Computational substitutions in a nanobody against a Phycisphaerales acyltransferase domain

The target is a phospholipid/glycerol acyltransferase domain-containing protein from Phycisphaerales, and the binder is a nanobody of 126 residues. The site poses a mixed chemical problem. A greasy groove calls for nonpolar side chains, yet its rim is crowded with arginines and a few acidic residues, so a loop entering it must bury hydrophobic surface without leaving charges badly paired. Structures and binding outcomes alike are computed here; no laboratory measurement of affinity supports them.

Target sequence: MSEQAPRRRGPIYFVIRNLCWFFNKITTRAVFLHADRLPIDGAYLIVANHQSFLDPPLIGCNITQRDITYLARSSLFNNPIFGGVLKRINVIPIRDEAGDIQAIRDIIARLKNGEAVLMFPEGARSFDGQMVPFRNGASLIIRRAKCPVIPVAVEGAFDAMPRTGKWIKPRSRTMVMFGHPIPFADLKGQDMNAKLQHEIESMRLALRTELRRRTGGRFPPKGPGDQVFGSASDSSAGSASSSG

Starting nanobody sequence: QVQLVESGGGLVQAGGSLRLSCAASGRISSGNDIGWFRQAQGKEREFVATIELRNGTTYYTNSVKGRFTISRDDATNTVYLQMNSLKPEDTAIYYCAAFRTSLFFGAIDPDDDDYWGQGTQVTVSS

Modelled complex:
């Protein structure tokens, strides 16, 4: 039996989550779909595509069943005021010098302690609105923790505040969709990253269509994010392909 | 303080080849990716290719797959973009960039932002 995640009821976590919710509703009129699908207990990994600095508050602000564990580089905690705020919103420092291996160990330990952890297996915000290939770290974590995965898709956030921008563009709209939990038994195998990426890409494209419907075609603008992403091969030869 | 310097741009006939170089000075950690973006006149900057410094894994935008190859000299922090079978639509300013990576909460610290070079012009004549 998996260990039950402790609920966190710190007042600062609650306040900041609600402030993020309000901010997202005001600035991008964020729409949240199916957050009720997240289990209230047990260990699981929340896996999302990454479009923007907006993504963690977009995803986290509508999760009310439990506190979610976030992990970030320890260097972000060097400022004691900012670091103190991060700790109060359940952001856990990880060692940057140890690279992805130590981060993977830390996440596995948190999952074995019954926590729900958010990660972005692309490892970087989108470059052009399309997804990038998932890094192997996500599959390693899932195989070692043997926990369920909650796929999450975010859309509109790249167009609202891309990596090249510093401010939220006016009249932007965002949507987040939480998928059905996927038990480990349905994920194990050689093609785990491809399965997860295909699921999230399908949800992402559905959200992109829905955003356009809600805005009469105005947002998001046409661009590379309209195209279906193919998965990259495991080789360094620079070929990417779709796989299901 | 990271500085990225591109070189190797120029004028080439369609079907020709060029190799761009990106020399990194300063400290770039193994947690970074290095890649290439391009910006054609009147268009937004678009992704071309990246290479993960940690393991050498490469990623390409669909329009350049099979024609462009990104590679790295492990000893010198120099990243190359070999561009073959060039087309007039490849005409753009090509920028080298370094990106910090994270599987988790995105970077909020300004020192974790992306670093960009000044760009090098590639012109492909028909």
């Amino acid at each position: 039996m998996s260990e039950q995640a402790p609920r966190r009821r710190g007042p600062i976590y609650f306040v900041i989550r609600n402030l993020c919710w309000f901010f997202n509703k005001i600035t991008t009129r964020a729409v949240f779909l199916h957050a009720d699908r997240l289990p209230i207990d047990g260990a699981y990994l929340i896996v999302a595509n990454h479009q923007s600095f907006l993504d963690p508050p977009l995803i986290g602000c509508n999760i009310t069943q439990r506190d979610i564990t976030y992990l970030a580089r320890s260097s972000l905690f060097n400022n004691p005021i900012f670091g103190g705020v991060l700790k109060r919103i359940n952001v856990i420092p990880i060692r940057d010098e140890a690279g992805d291996i130590q981060a993977i160990r830390d996440i596995i330990a948190r999952l074995k302690n019954g926590e729900a952890v958010l990660m972005f297996p692309e490892g970087a915000r989108s470059f052009d609105g399309q997804m990038v290939p998932f890094r192997n770290g996500a599959s390693l974590i899932i195989r070692r923790a043997k926990c369920p995965v909650i796929p999450v898709a975010v859309e509109g956030a790249f167009d609202a505040m891309p990596r090249t921008g510093k401010w939220i563009k006016p009249r932007s709209r965002t949507m987040v969709m939480f998928g059905h939990p996927i038990p480990f038994a349905d994920l194990k195998g050689q093609d785990m990253n491809a399965k997860l990426q295909h699921e999230i890409e399908s949800m992402r494209l559905a959200l992109r269509t829905e955003l356009r419907r809600r805005t009469g075609g105005r947002f998001p603008p046409k661009g590379p994010g309209d195209q279906v992403f193919g998965s990259a091969s495991d080789s360094s030869a620079g070929s990417a392909s779709s796989s299901g | 303080q990271v500085q990225l310097v591109e070189s190797g741009g120029g004028l080439v006939q369609a079907g020709g080849s060029l190799r761009l170089s990106c020399a990194a000075s300063g400290r770039i950690s193994s947690g970074n990716d290095i890649g290439w973006f391009r910006q054609a006149q009147g268009k937004e900057r678009e992704f071309v290719a990246t290479i993960e410094l940690r393991n050498g894994t490469t990623y390409y935008t669909n329009s350049v797959k099979g024609r462009f190859t990104i590679s790295r000299d492990d000893a010198t922090n120099t990243v190359y973009l070999q561009m073959n079978s060039l087309k007039p639509e490849d005409t753009a300013i090509y920028y080298c960039a370094a990106f910090r990576t994270s599987l988790f909460f995105g970077a909020i610290d300004p020192d974790d932002d992306d670093y960009w070079g000044q760009g090098t012009q590639v012109t492909v004549s028909s």

Numbering runs sequentially along each chain and follows no antibody scheme. The target's groove is lined by Leu71, Ile94, Ala103, Ile104, Ile107 and Met119, and its rim carries Arg73, Arg125, Arg135 and Arg163, with Asp96, Glu97 and Asp100 nearby. In the starting model, the binder's CDR3 sends Phe104 into the groove, while its Asp33 and Glu52 pair with target Arg135. Each variant below is compared with the parent, the best design up to that point.

Variant 1. Two CDR3 substitutions are made together: glycine 106 to tyrosine and aspartate 114 to arginine. In the parent, Gly106 makes only slight contact with target His50 and Pro56, whereas Asp114 forms a salt bridge with target Arg163. Predicted binding is essentially unchanged, and the parent is retained. Tyr106 now packs against the target's Leu71, Arg73, Ile94 and Ala103, but Arg114 has no steady partner. Possibly the added packing offsets the lost charge pair, though the two effects are not separated.

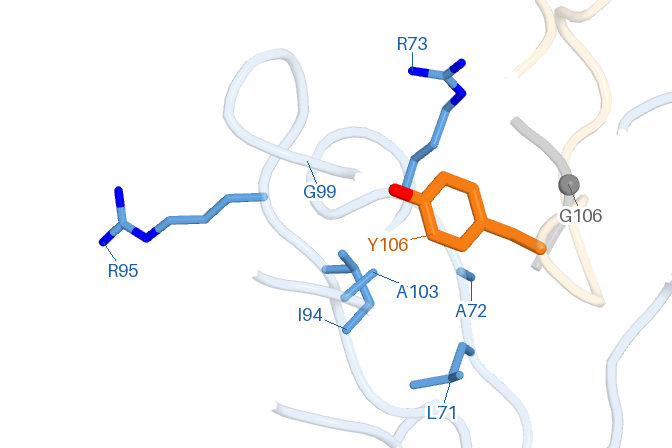
Close-up of glycine 106 to tyrosine, with the old side chain gray, the new one orange and target residues Leu71, Arg73, Ile94 and Ala103 among those in blue; the old binder is laid onto the new pose. Throughout, dashed lines are the polar contacts of just the one model drawn; some don't hold up in repeat predictions, and the text doesn't count them.

Variant 2. Glutamate 52 in CDR2 is replaced by glutamine. The parent's Glu52 packs on target Arg135 and forms a salt bridge with it. The substitution leaves predicted binding about level, so the parent stands. Gln52 only grazes Arg135, as might be expected of a side chain that is still polar but no longer charged. Elsewhere, the binder's Asp109 gains a salt bridge with target Arg73, which may compensate.

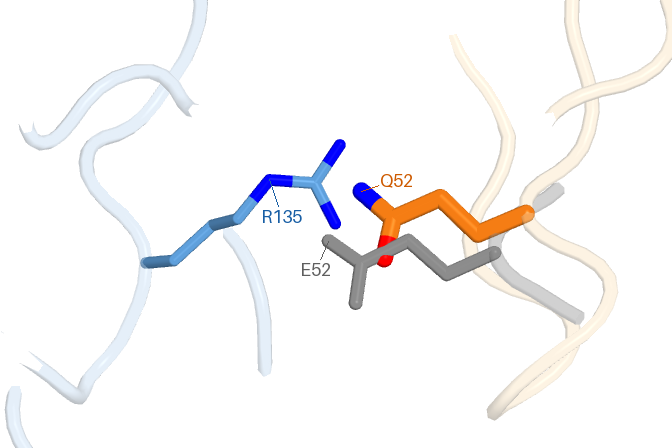
Close-up of glutamate 52 to glutamine beside target Arg135.

Variant 3. Arginine 100 to glutamate is combined with aspartate 109 to leucine, both in CDR3. Arg100 lies against target Arg73, a pairing of like charges, and Asp109 has a marginal contact with target Leu76. No clear change in predicted binding follows, and neither substitution is kept. Glu100 forms a salt bridge with target Arg73 but also sits near target Asp96, while Leu109 packs on target Phe53 and Phe82. The new attraction to Arg73 is perhaps offset by repulsion from Asp96.

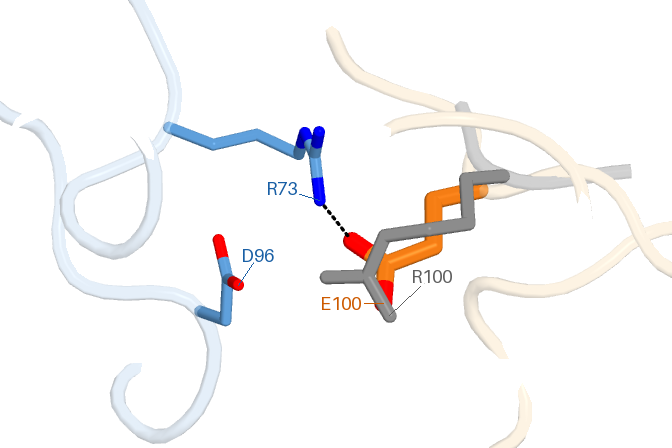
Close-up of arginine 100 to glutamate, with target residues Arg73 and Asp96.

Variant 4. Aspartate 33 in CDR1 becomes tyrosine. The aspartate forms a salt bridge with target Arg135. Predicted binding is stronger, and Tyr33 is carried into the new parent. The tyrosine packs on target Phe127 and keeps a hydrogen bond to Arg135, while the pose as a whole shifts. A plausible reason is that an aromatic, partly polar side chain can serve both neighbors, where aspartate serves only the arginine.

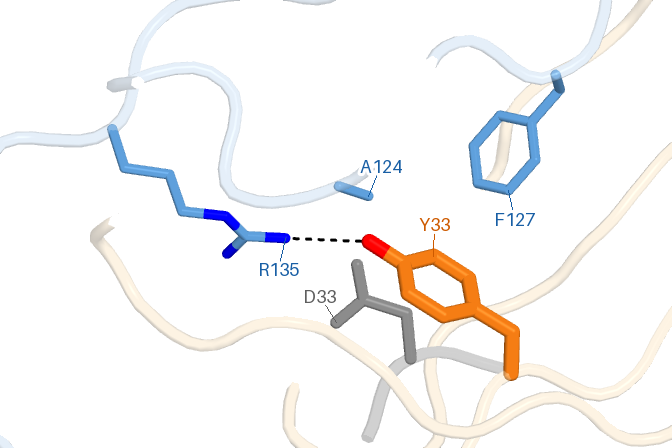
Close-up of aspartate 33 to tyrosine, with target residues Ala124, Phe127 and Arg135.

Variant 5. Isoleucine 108 in CDR3 is changed to proline. In the parent, Ile108 packs on target Phe53, Pro56 and Leu76, and its backbone hydrogen-bonds with that of target Arg73. Predicted binding stays much the same, so isoleucine remains. Pro108 has only light contact with Phe53 and Leu76 in a shifted pose, yet the binder's Asp112 gains a salt bridge with target Arg73. That new charge pair may make up for the reduced nonpolar packing.

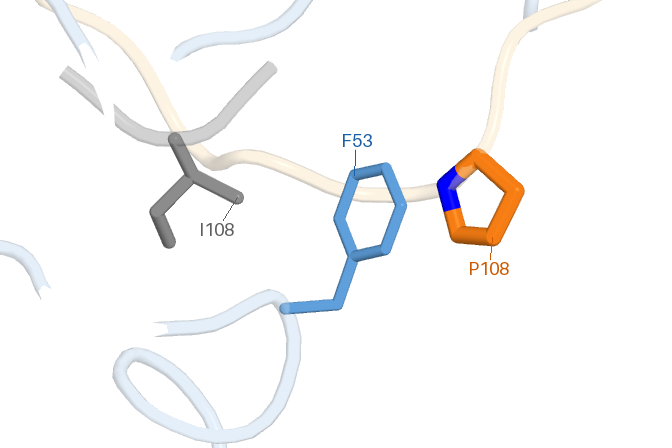
Close-up of isoleucine 108 to proline near target Phe53, with the old binder laid onto the new pose.

Variant 6. Glutamate 52 is shortened to aspartate. The parent's Glu52 holds a salt bridge with target Arg135. Once more, predicted binding barely moves, and glutamate is kept. Asp52 preserves the salt bridge although the pose shifts, and the binder's Arg100 and Asp112 gain salt bridges with target Asp96 and Arg73 respectively. The retained negative charge probably accounts for the tolerance.

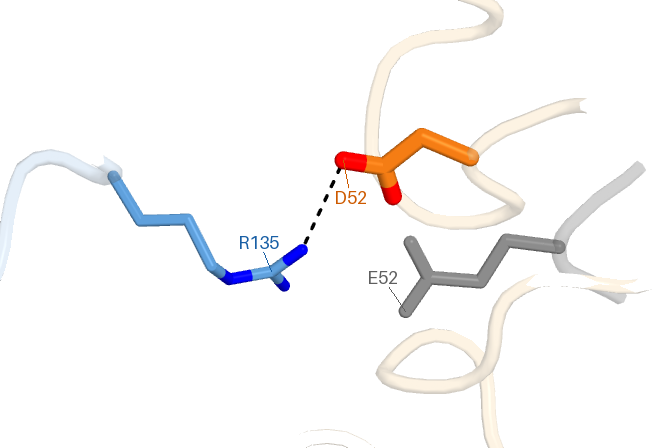
Close-up of glutamate 52 to aspartate beside target Arg135.

Variant 7. Two neighboring CDR3 aromatics are replaced at once: phenylalanine 104 by valine and phenylalanine 105 by glycine. In the parent, Phe104 packs on target Asp100 and Ile104, while Phe105 occupies the groove against Leu71, Ile94, Ala103, Ile104, Ile107 and Met119. Predicted binding is stronger, and both substitutions are carried forward. The pose shifts so that Val104 takes over most of those groove contacts and Gly105 touches the target only lightly. It may be that one compact nonpolar side chain suits the groove better than two bulky rings, but the pair cannot be divided into separate contributions.

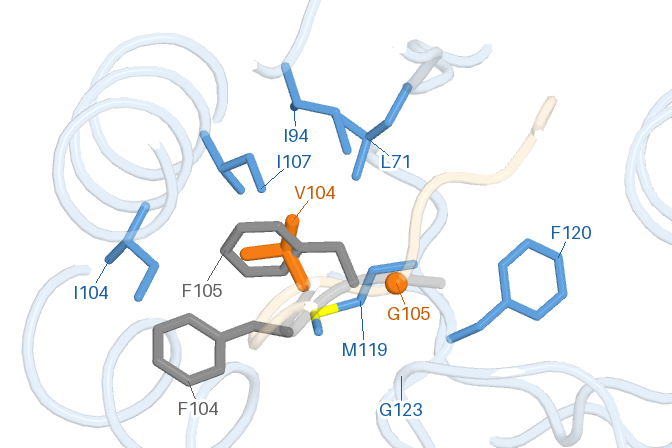
Close-up of phenylalanine 104 to valine and phenylalanine 105 to glycine, with target residues Leu71, Ile94, Ile104, Ile107, Met119, Phe120 and Gly123.

Variant 8. Isoleucine 108 to proline is tried again, now beside Val104 and Gly105. In this parent, Ile108 packs on target Pro56, Ala72, Leu76 and Val91, with a backbone-to-backbone hydrogen bond to Leu71. Predicted binding is much stronger, and Pro108 joins the parent. It packs on target His50, Phe53 and Arg125; in addition, the backbone of the binder's Gly31 now hydrogen-bonds to target Glu97. Since the same substitution has little effect in Variant 5, its benefit appears to depend on the remodeled loop around it.

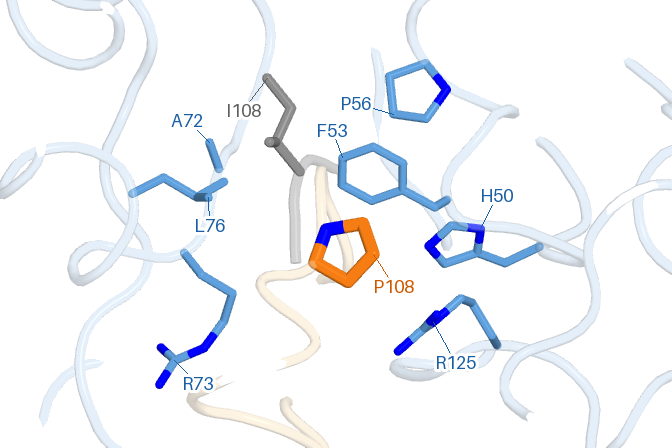
Close-up of isoleucine 108 to proline, with target residues His50, Phe53, Pro56, Ala72, Arg73, Leu76 and Arg125.

Variant 9. Tyrosine 33 is returned to aspartate. The parent's Tyr33 packs on target Phe127. Here predicted binding is weaker, and tyrosine stays. Asp33 regains the salt bridge with target Arg135, but the packing on Phe127 disappears, as does the bond from the Gly31 backbone to target Glu97. Together with Variant 4, this suggests that aromatic surface is worth more than a full negative charge at position 33.

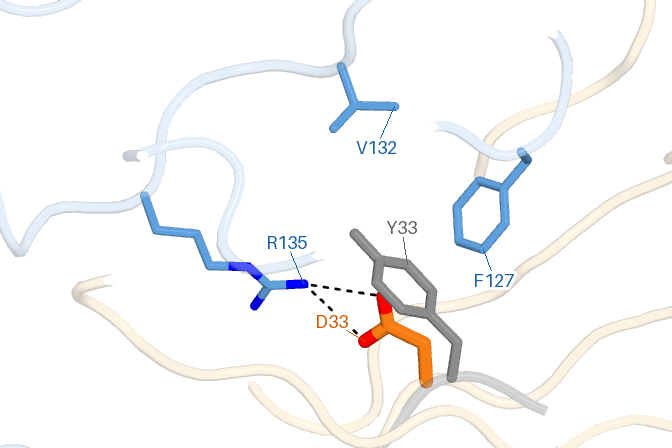
Close-up of tyrosine 33 to aspartate, with target residues Phe127, Val132 and Arg135.

Variant 10. Alanine 107 in CDR3 is enlarged to valine. Ala107 packs on target Pro56 and Ala72, and its backbone hydrogen-bonds with the backbones of target Leu71 and Arg73. The result is weaker predicted binding, so alanine is retained. Val107 has no steady contact with the target, and the pose moves. The likely reason is size: even a modest increase seems hard to accommodate here.

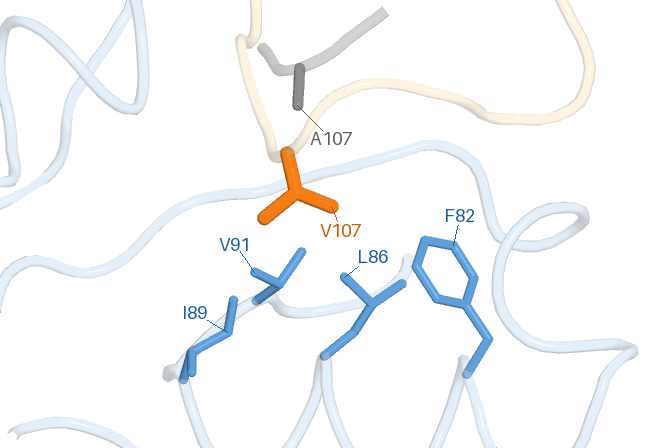
Close-up of alanine 107 to valine, with target residues Phe82, Leu86, Ile89 and Val91 and the old binder laid onto the new pose.

Variant 11. Glycine 105 is replaced by phenylalanine, restoring the original residue in a changed loop. Gly105 contributes a backbone-to-backbone hydrogen bond with target Phe120. Predicted binding becomes much weaker, and glycine is kept. Phe105 packs on target Pro56, Ala72 and Leu76, but the pose shifts and the binder's Thr101 loses its contacts with target Ala124 and Arg135. Presumably the large ring forces the loop away from its better arrangement, so extra nonpolar contact alone is no guarantee of a gain.

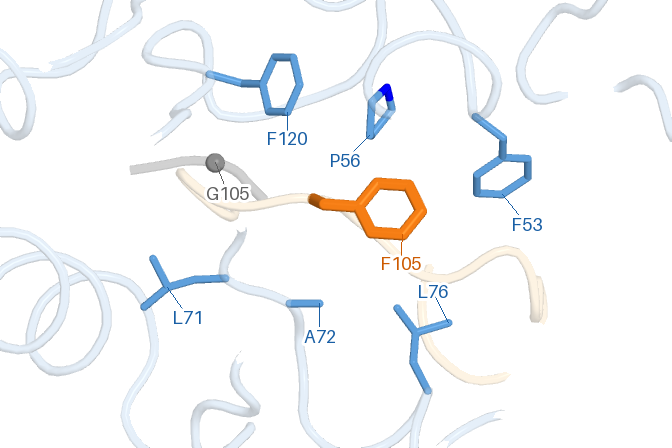
Close-up of glycine 105 to phenylalanine, with target residues Phe53, Pro56, Leu71, Ala72, Leu76 and Phe120 and the old binder laid onto the new pose.

Variant 12. Glycine 106 to arginine is paired with aspartate 113 to tyrosine. The backbone of Gly106 hydrogen-bonds to target His50, and Asp113 forms a salt bridge with target Arg73. Much weaker predicted binding results, and the parent is unchanged. Arg106 reaches target Asp96 but also crowds Arg73, while Tyr113 turns to target Arg163. Adding a positive charge near Arg73 while removing a negative one is a probable liability, although the share of each substitution is unknown.

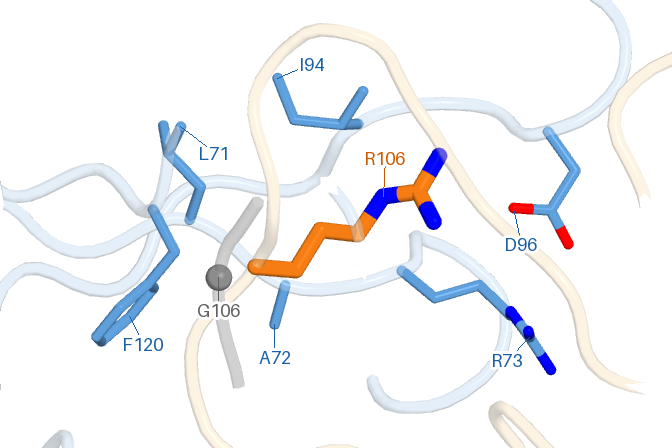
Close-up of glycine 106 to arginine, with target residues Leu71, Ala72, Arg73, Ile94, Asp96 and Phe120.

Variant 13. Serine 102 in CDR3 is trimmed to alanine. Through its backbone, Ser102 hydrogen-bonds with target Gly123 and Arg135. Predicted binding is much weaker, and serine remains. Ala102 keeps the bond with Gly123 but loses the one to Arg135, and the backbone bonds from the binder's Gly31 and Gly106 to target Glu97 and His50 also vanish. No contact of the serine side chain itself is seen in the parent, so the contacts do not fully explain the size of the effect.

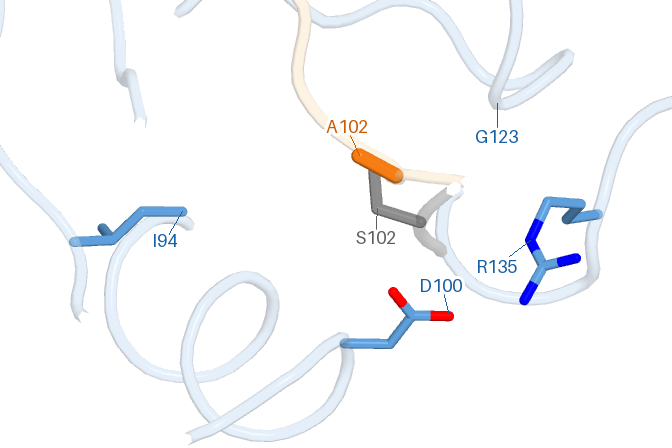
Close-up of serine 102 to alanine, with target residues Ile94, Asp100, Gly123 and Arg135.

Variant 14. Arginine 100 to leucine is combined with proline 108 to isoleucine. Arg100 sits near the like-charged target Arg73, and Pro108 packs on target His50, Phe53 and Arg125. Predicted binding is much weaker, and neither substitution is adopted. Leu100 scarcely meets target Gly123, while Ile108 packs on target Phe53, Ala72 and Val91 in a shifted pose. The return of isoleucine mirrors Variant 8 in reverse and may drive the loss, but the contribution of Leu100 is not isolated.

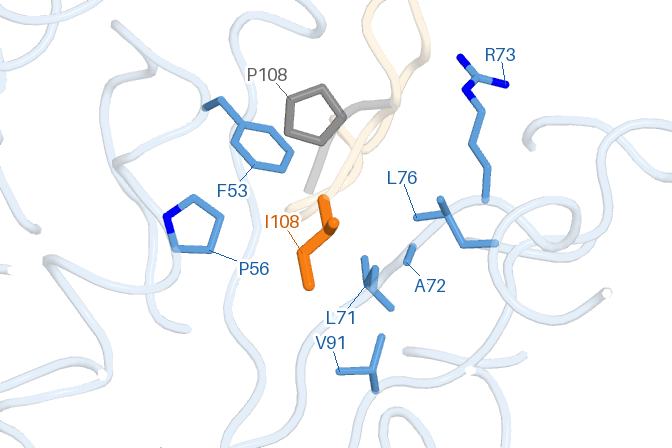
Close-up of proline 108 to isoleucine, with target residues Phe53, Pro56, Leu71, Ala72, Arg73, Leu76 and Val91.

The best design is therefore the parent established by Variant 8. It differs from the starting nanobody by Tyr33, Val104, Gly105 and Pro108, and its predicted binding is much stronger than that of the start.

Final nanobody sequence: QVQLVESGGGLVQAGGSLRLSCAASGRISSGNYIGWFRQAQGKEREFVATIELRNGTTYYTNSVKGRFTISRDDATNTVYLQMNSLKPEDTAIYYCAAFRTSLVGGAPDPDDDDYWGQGTQVTVSS

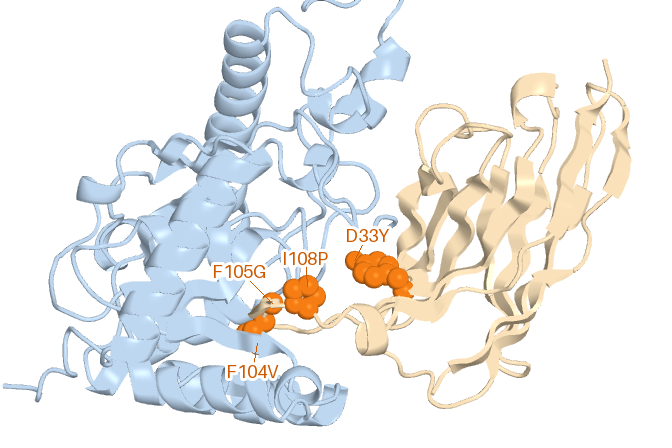
The whole final complex, with the target pale blue, the binder pale orange and the side chains that differ from the start shown as orange spheres.

What this target wants from a binder, as far as the predictions show, is a compact CDR3 in the groove with aromatic support beside it. At binder position 33, they favor tyrosine over aspartate in both directions tested, consistent with packing on target Phe127. Position 104 carries the main groove contact, and valine serves there in the best design, although its benefit is known only in combination with Gly105. Position 105 favors glycine over phenylalanine once the loop is remodeled, and position 107 favors alanine over valine. Proline at position 108 helps in that remodeled loop but not in the original one. Serine is favored at position 102, for reasons that remain partly unclear.

Charge matters at the rim. In the final model, the binder's Asp112 and Asp113 pair with target Arg73, and Asp114 pairs with target Arg125 and Arg163, so acidic side chains are a sensible choice there, though none of these positions is tested alone. Position 52 is more forgiving: glutamate, glutamine and aspartate give similar predictions, at least before the loop changes. The predictions advise against bulk at positions 105 and 107, and they urge caution about adding positive charge near target Arg73. At position 106, tyrosine is tolerated in the original loop and arginine accompanies a large loss in the later one, but each arrives with a second substitution, so the preference for glycine there remains tentative.